# A helical minibinder against GTP pyrophosphokinase rsh

The starting design was a 67-residue minibinder that laid two helices against GTP pyrophosphokinase rsh from Gemmataceae. The target sequence may represent a single domain of that protein.

Target: MPFEAAALAARAHQHQKRKDNQTPYVSHVFRVCLVVRHTFGFDDPKMLAAALLHDTIEDTTIDCDDIIERFGADVAKWVAALTKDMRLPHDEREAVYAKELATADWQVKALKLADLYDNLSDSKHLSPGGRRKTAGKARFYLDAIRQALPDQIRPALALVEQRLTELERSLTP

Starting design: SQLERYRRRVERYTRRVAEYRRQIEEFERNGGRGDPEQDYLDRIMLRWYTRRADYLRMEIRELERQQ

The two are predicted to dock like this:
Amino acid sequence: MPFEAAALAARAHQHQKRKDNQTPYVSHVFRVCLVVRHTFGFDDPKMLAAALLHDTIEDTTIDCDDIIERFGADVAKWVAALTKDMRLPHDEREAVYAKELATADWQVKALKLADLYDNLSDSKHLSPGGRRKTAGKARFYLDAIRQALPDQIRPALALVEQRLTELERSLTP
Amino acid sequence: SQLERYRRRVERYTRRVAEYRRQIEEFERNGGRGDPEQDYLDRIMLRWYTRRADYLRMEIRELERQQ
Repeated sequence: MPFEAAALAARAHQHQKRKDNQTPYVSHVFRVCLVVRHTFGFDDPKMLAAALLHDTIEDTTIDCDDIIERFGADVAKWVAALTKDMRLPHDEREAVYAKELATADWQVKALKLADLYDNLSDSKHLSPGGRRKTAGKARFYLDAIRQALPDQIRPALALVEQRLTELERSLTP
Repeated sequence: SQLERYRRRVERYTRRVAEYRRQIEEFERNGGRGDPEQDYLDRIMLRWYTRRADYLRMEIRELERQQ
């Protein structure tokens, strides 16, 4: 399951770059998968596949039918829950997404925490303004995720908060 | 063509929306006695297909203006 998800993610993101315009975007989803498995300690193959695929619906031409057929309903529902409503203007889009995260299943919250962990950890190439924006977005999503926080992801939340604090500390003179 | 591919996707997604809507309505008529995990999935899929179909309609309109 995760190996096939890695191959699909590589094809789906093959022309996409990170904000540095150099690093292939697929490196982000590989690191998110590693965060789920090794940093957070979740070994469910479905969660690992969802980590690899979490941006494919939003960023590529892959749809939920493709994911259901290849990986099953659980992977599809988690990836769909991580997909933003692109119909909306930016601020409304973010507010709706955060509200949906607040009531999401623990697997969705864990996957988003892994995404945040990677973004916070992989921020040294950004300007100080970019790092401040990254920290602000992370705090915004963490405030949503901690609502009715499932017990099994409390350690993962703490690790992300520690990474956020480290980034914020680096921004003060 | 890209326009024709998008139109076919919108048709498919519209049918998916109708299907998921009917399943949700059936769950509600049954007083919530059906499978709650399936109902949760249906609501997520309904939301996604609705949002994606609307977004593709916006893209189709833009492509039609460029022709």

Every structure and binding effect described here was predicted by computation, not measured.

Binder helix 1 made mainly polar contacts, directing R9, R12, Y13 and R16 toward target T61, D63 and D65. On helix 2, L41 and M45 rested against target K77, W48 lay on target I57, C64 and A80, and Y49 met target C64 and D65. Binder R47, R51, D54 and Y55 engaged the target's D85–R87 loop and nearby E100.

## 1. R12L

With R12L, association with the target was predicted to hold, and the starting design remained the baseline. Leucine gave up this helix 1 arginine's salt bridges to target D63 and D65. Binder R16 gained a bridge to D63 and binder Y20 a hydrogen bond to D65, which may have compensated.

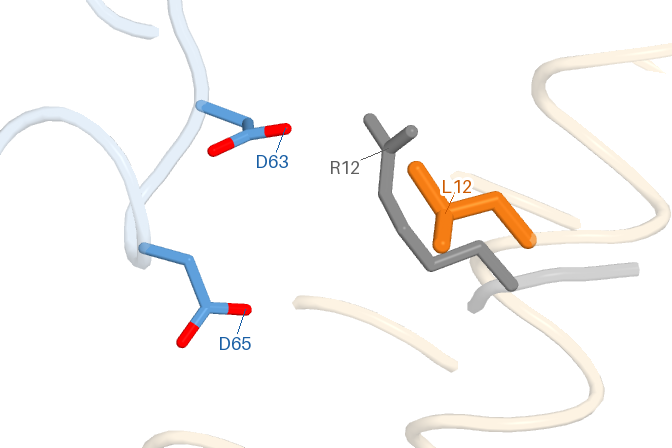
R12L beside target D63 and D65, with the old side chain gray, the new one orange and target residues blue. Here and below, any dashes link polar atoms that lie close in one sampled model; the text goes by what most predictions agree on, which may be fewer bonds.

## 2. D54E

The D54E substitution left predicted affinity about the same and was not kept. On helix 2, the longer glutamate preserved aspartate's packing and salt bridge with target R87. Elsewhere, binder L41 reached target A73, while binder R47 lost its bridge to target E100.

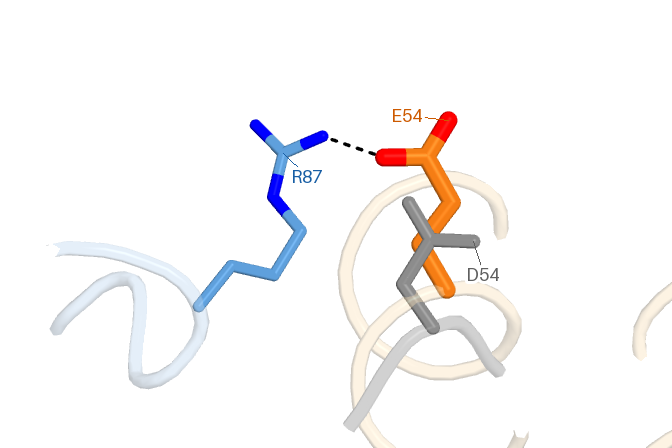
D54E beside target R87.

## 3. R51H

Set against the baseline, R51H was predicted to underperform and was discarded. The helix 2 arginine had formed salt bridges with target D85 and E100, despite lying near the positive target R87. Histidine could not be placed reliably. Being shorter and mostly neutral, it was probably a poor replacement between those carboxylates.

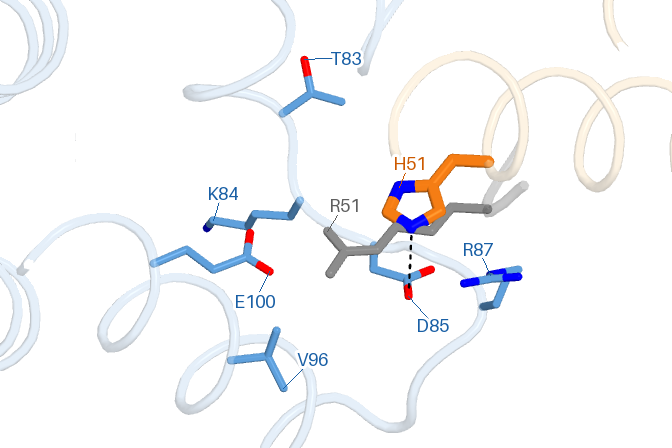
R51H among target T83, K84, D85, R87, V96 and E100.

## 4. Y40E

With Y40E, predicted association improved greatly, and the variant became the baseline. The helix 2 tyrosine had only grazed target A104 and D105, and glutamate made no lasting contact. However, binder L41 gained packing against target A73, and binder M45 against target A76. Removing a bulky, poorly engaged ring may have let this stretch of helix settle more snugly.

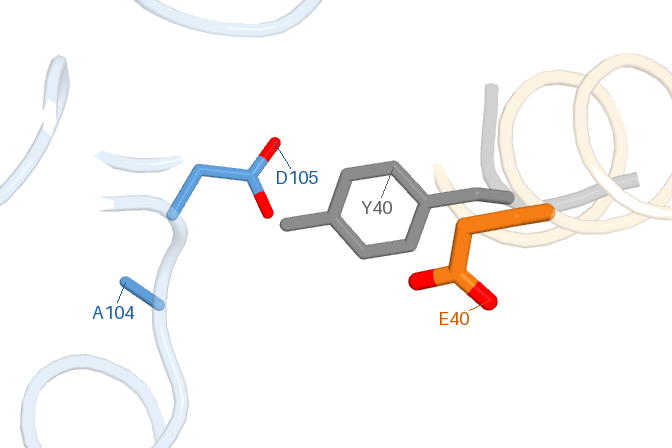
Y40E beside target A104 and D105.

## 5. D54E

Made again with E40 present, the D54E substitution compromised predicted affinity and was dropped. The pairing with target R87 survived, but the binder shifted. Despite new contacts, including a bridge from binder E40 to target K77, binder R9 and R12 lost their bridges to target D63 and D65, respectively. The effect of even a conservative substitution apparently depended on the surrounding design.

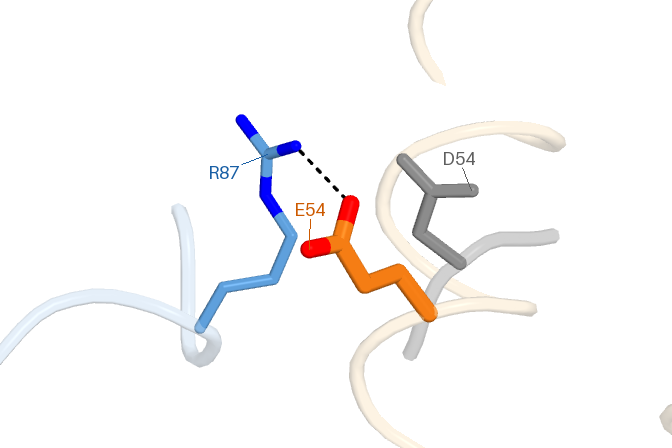
D54E with target R87.

## 6. I44E

In predicted binding, I44E fell far below the baseline and was rejected. The helix 2 isoleucine had leaned against target K77, whereas the position of glutamate was uncertain. Lysine offers a hydrocarbon stem as well as a charged tip, and this site probably depended on nonpolar contact with the stem.

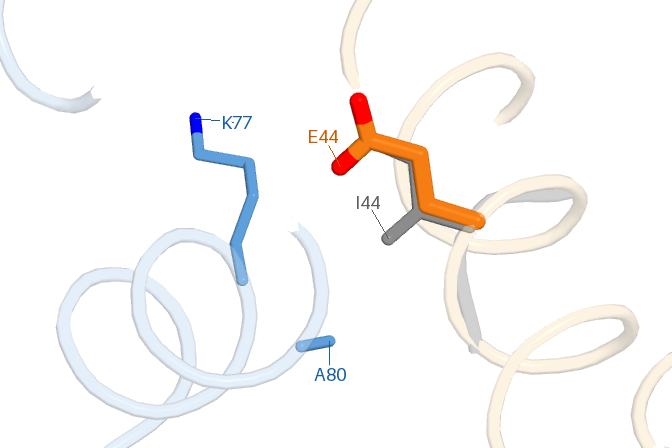
I44E near target K77 and A80, with the variant laid onto the earlier design's pose.

## 7. R12H

With R12H, association was predicted to deteriorate, so arginine stayed. Its salt bridges to target D63 and D65 gave way to a hydrogen bond with D63, and binder Y13 lost its hydrogen bonds to target D63 and the C64 backbone. Since leucine had been tolerated in the starting design, disturbance of neighbouring contacts seemed a likelier cause than lost charge alone.

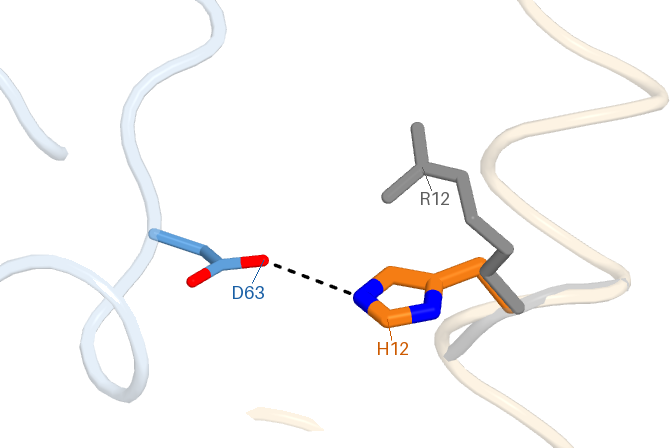
R12H beside target D63, with the old binder laid onto the new pose.

## 8. L41F

The L41F substitution boosted predicted affinity and joined Y40E in the baseline. Phenylalanine on helix 2 lay against target A73 and K77, just as leucine had. The unchanged partners did not explain the gain, although a broad ring might cover the alanine methyl and lysine stem more fully.

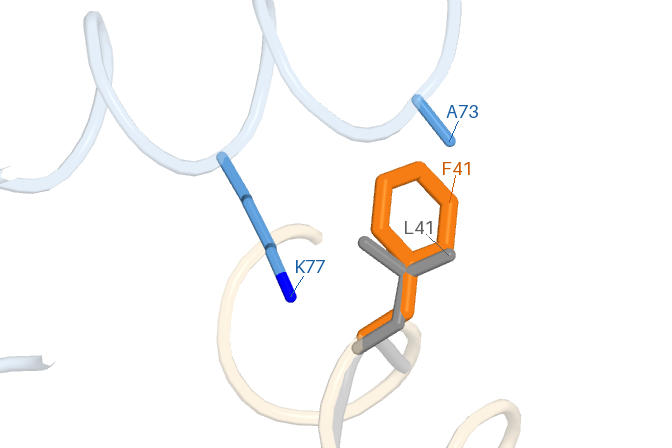
L41F against target A73 and K77.

## 9. Y20V

Compared with the new baseline, Y20V was predicted to bind far worse and was set aside. The helix 1 tyrosine had merely brushed target I68, and valine found no steady partner. Losses appeared on helix 2, where M45, W48 and Y49 parted from target A76, I67 and I68, respectively. Tyrosine may have buttressed that surface, a role ill suited to the smaller, β-branched valine, which also favors helices less.

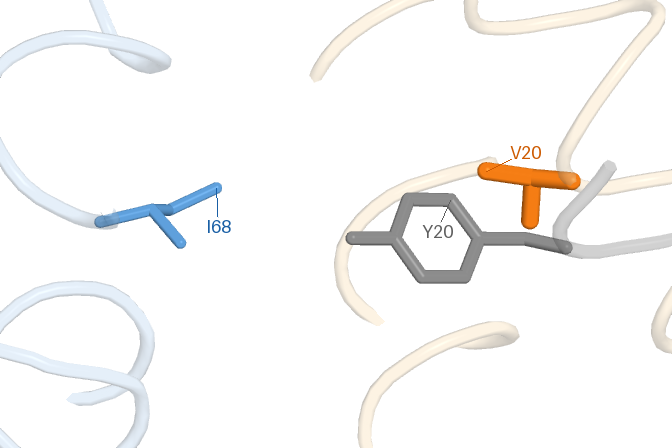
Y20V beside target I68.

## 10. R52Q

With R52Q, modelled association held about steady, and the baseline stood. Glutamine on helix 2 kept arginine's packing against target I57 and C64 but lost its hydrogen bond to the I57 backbone. New links from binder R16 to target E69 and from binder Y49 to the target D65 backbone possibly offset this.

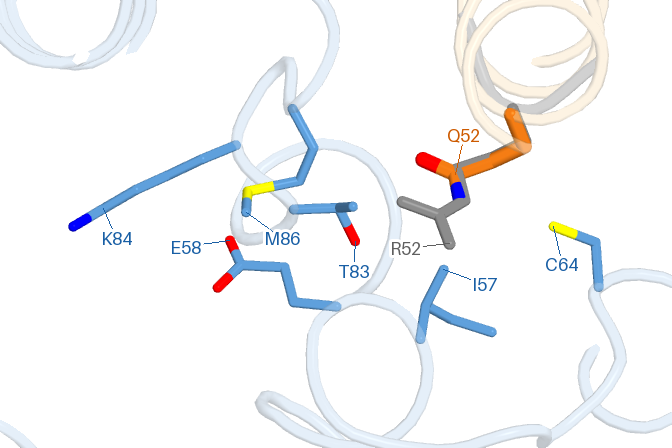
R52Q among target I57, E58, C64, T83, K84 and M86.

## 11. R16Y

The R16Y substitution was predicted to spare affinity but was not adopted. On helix 1, tyrosine replaced a salt bridge to target D65 with a hydrogen bond and packing against the same residue. Neighbours on that helix lost some contacts while helix 2 gained others, in what appeared to be an even exchange.

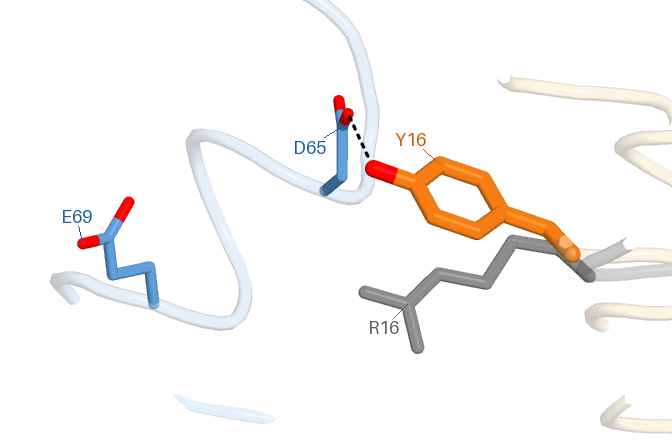
R16Y beside target D65 and E69.

## 12. Y49H

In computed binding, Y49H roughly matched the baseline without replacing it. Histidine on helix 2 retained the hydrogen bond to target D65 but lost tyrosine's packing against target C64 and I68. The adjacent binder W48 gained contact with target A76 and V79, perhaps making up for the smaller ring.

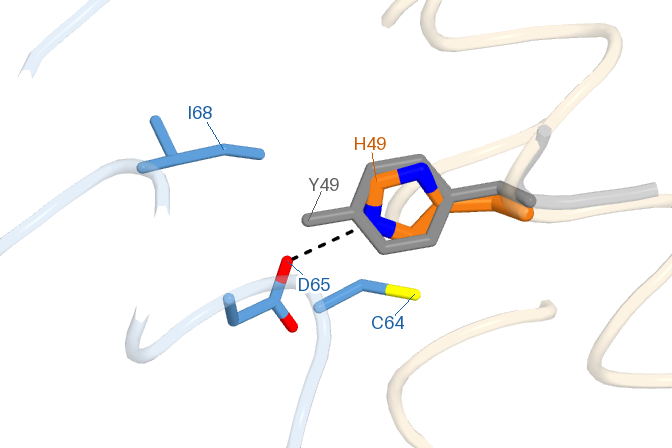
Y49H beside target C64, D65 and I68.

## 13. M58D

With M58D, predicted association weakened, and methionine was retained. Near the end of helix 2, it had rested against target R87. Aspartate formed no lasting contact despite its complementary charge, and binder R51 also lost its packing against that arginine. A long, flexible nonpolar chain probably reached this surface better than a short carboxylate.

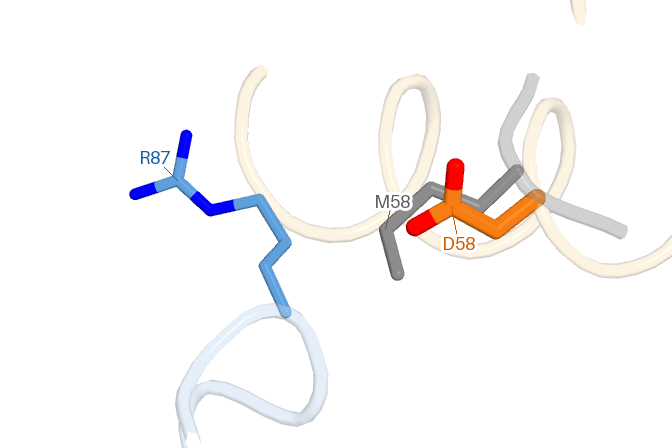
M58D beside target R87.

## 14. W48H

The W48H substitution made little difference to predicted affinity and was not carried forward. In the middle of helix 2, histidine still touched target I57, C64 and A80, but no longer I67 or I68. It added a hydrogen bond to target D63, and binder F41 picked up target I68. These gains may have helped balance the smaller ring and binder R9's lost contacts with target T61 and D63.

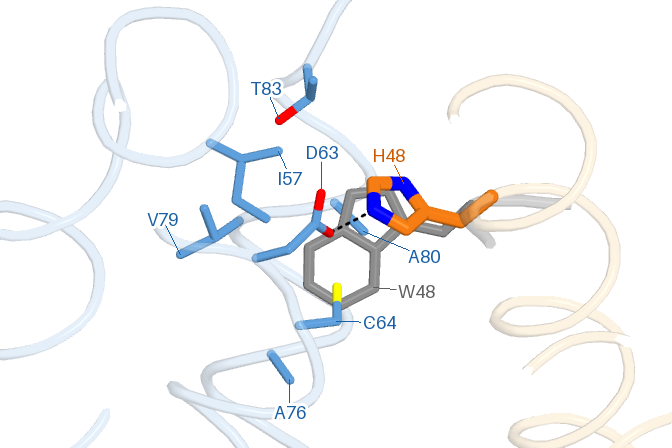
W48H among target I57, D63, C64, A76, V79, A80 and T83.

## 15. E40N

Against the baseline, E40N was predicted to perform about equally, so glutamate stayed. Asparagine removed a negative charge from the vicinity of target D105 and made no persistent contact itself. This suggested that the gain in step 4 owed more to removing tyrosine than to adding charge.

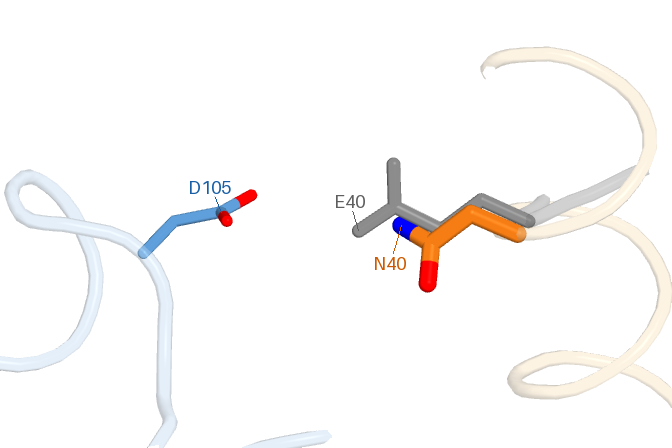
E40N beside target D105.

## 16. R52K

With R52K, association was predicted to hold, leaving the baseline unchanged. Lysine only skimmed target I57, whereas arginine had bonded to its backbone and packed against both it and target C64. Gains elsewhere, including a bridge from binder E40 to target K77, may have compensated.

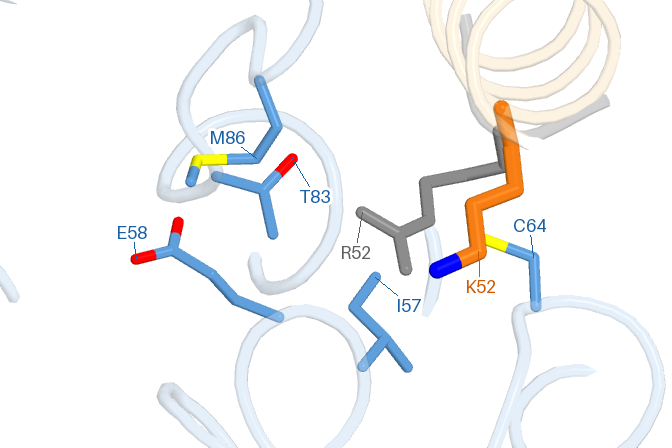
R52K among target I57, E58, C64, T83 and M86.

## The resulting design

The best design overall came from step 8. It carried Y40E and L41F and was predicted to bind far better than the start, with a confidently modelled interface.

Final design: SQLERYRRRVERYTRRVAEYRRQIEEFERNGGRGDPEQDEFDRIMLRWYTRRADYLRMEIRELERQQ

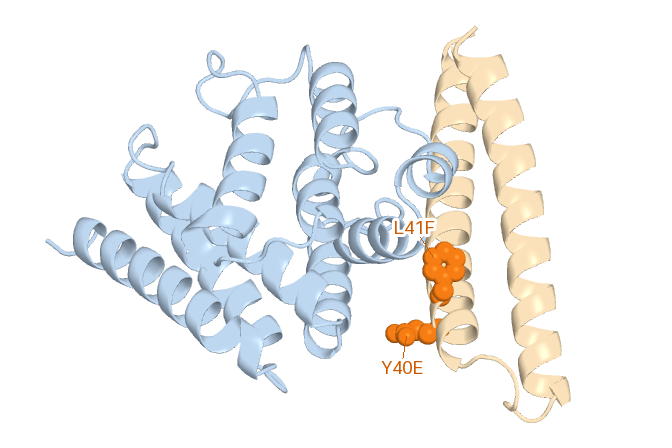
The final complex, with the target pale blue, the binder pale orange and the side chains introduced by Y40E and L41F as orange spheres.

## What the target wanted from a binder

The predictions favored nonpolar side chains against the target surface around A73, A76 and K77, supplied by binder F41, I44 and M45, with phenylalanine preferred to leucine at 41. Beside them, position 40 did better with a smaller polar residue than with tyrosine. Binder W48 and Y49 covered the region around target C64, and each separately tolerated histidine.

Around this core, the favored design faced target D63 and D65 with arginines and hydrogen-bond donors on helix 1, although R12L and R16Y showed that individual charges could be spared. Binder position 52 likewise accepted glutamine or lysine. At the target's D85–R87 loop and E100, the predictions favored keeping binder R51, D54 and M58.

The substitutions to avoid were chiefly I44E and Y20V, followed by M58D, histidine at 12 or 51, and D54E once E40 was present. A nearby positive charge on the target did not justify trading a packing residue for an acid, and slight direct contact did not make a binder residue safe to replace.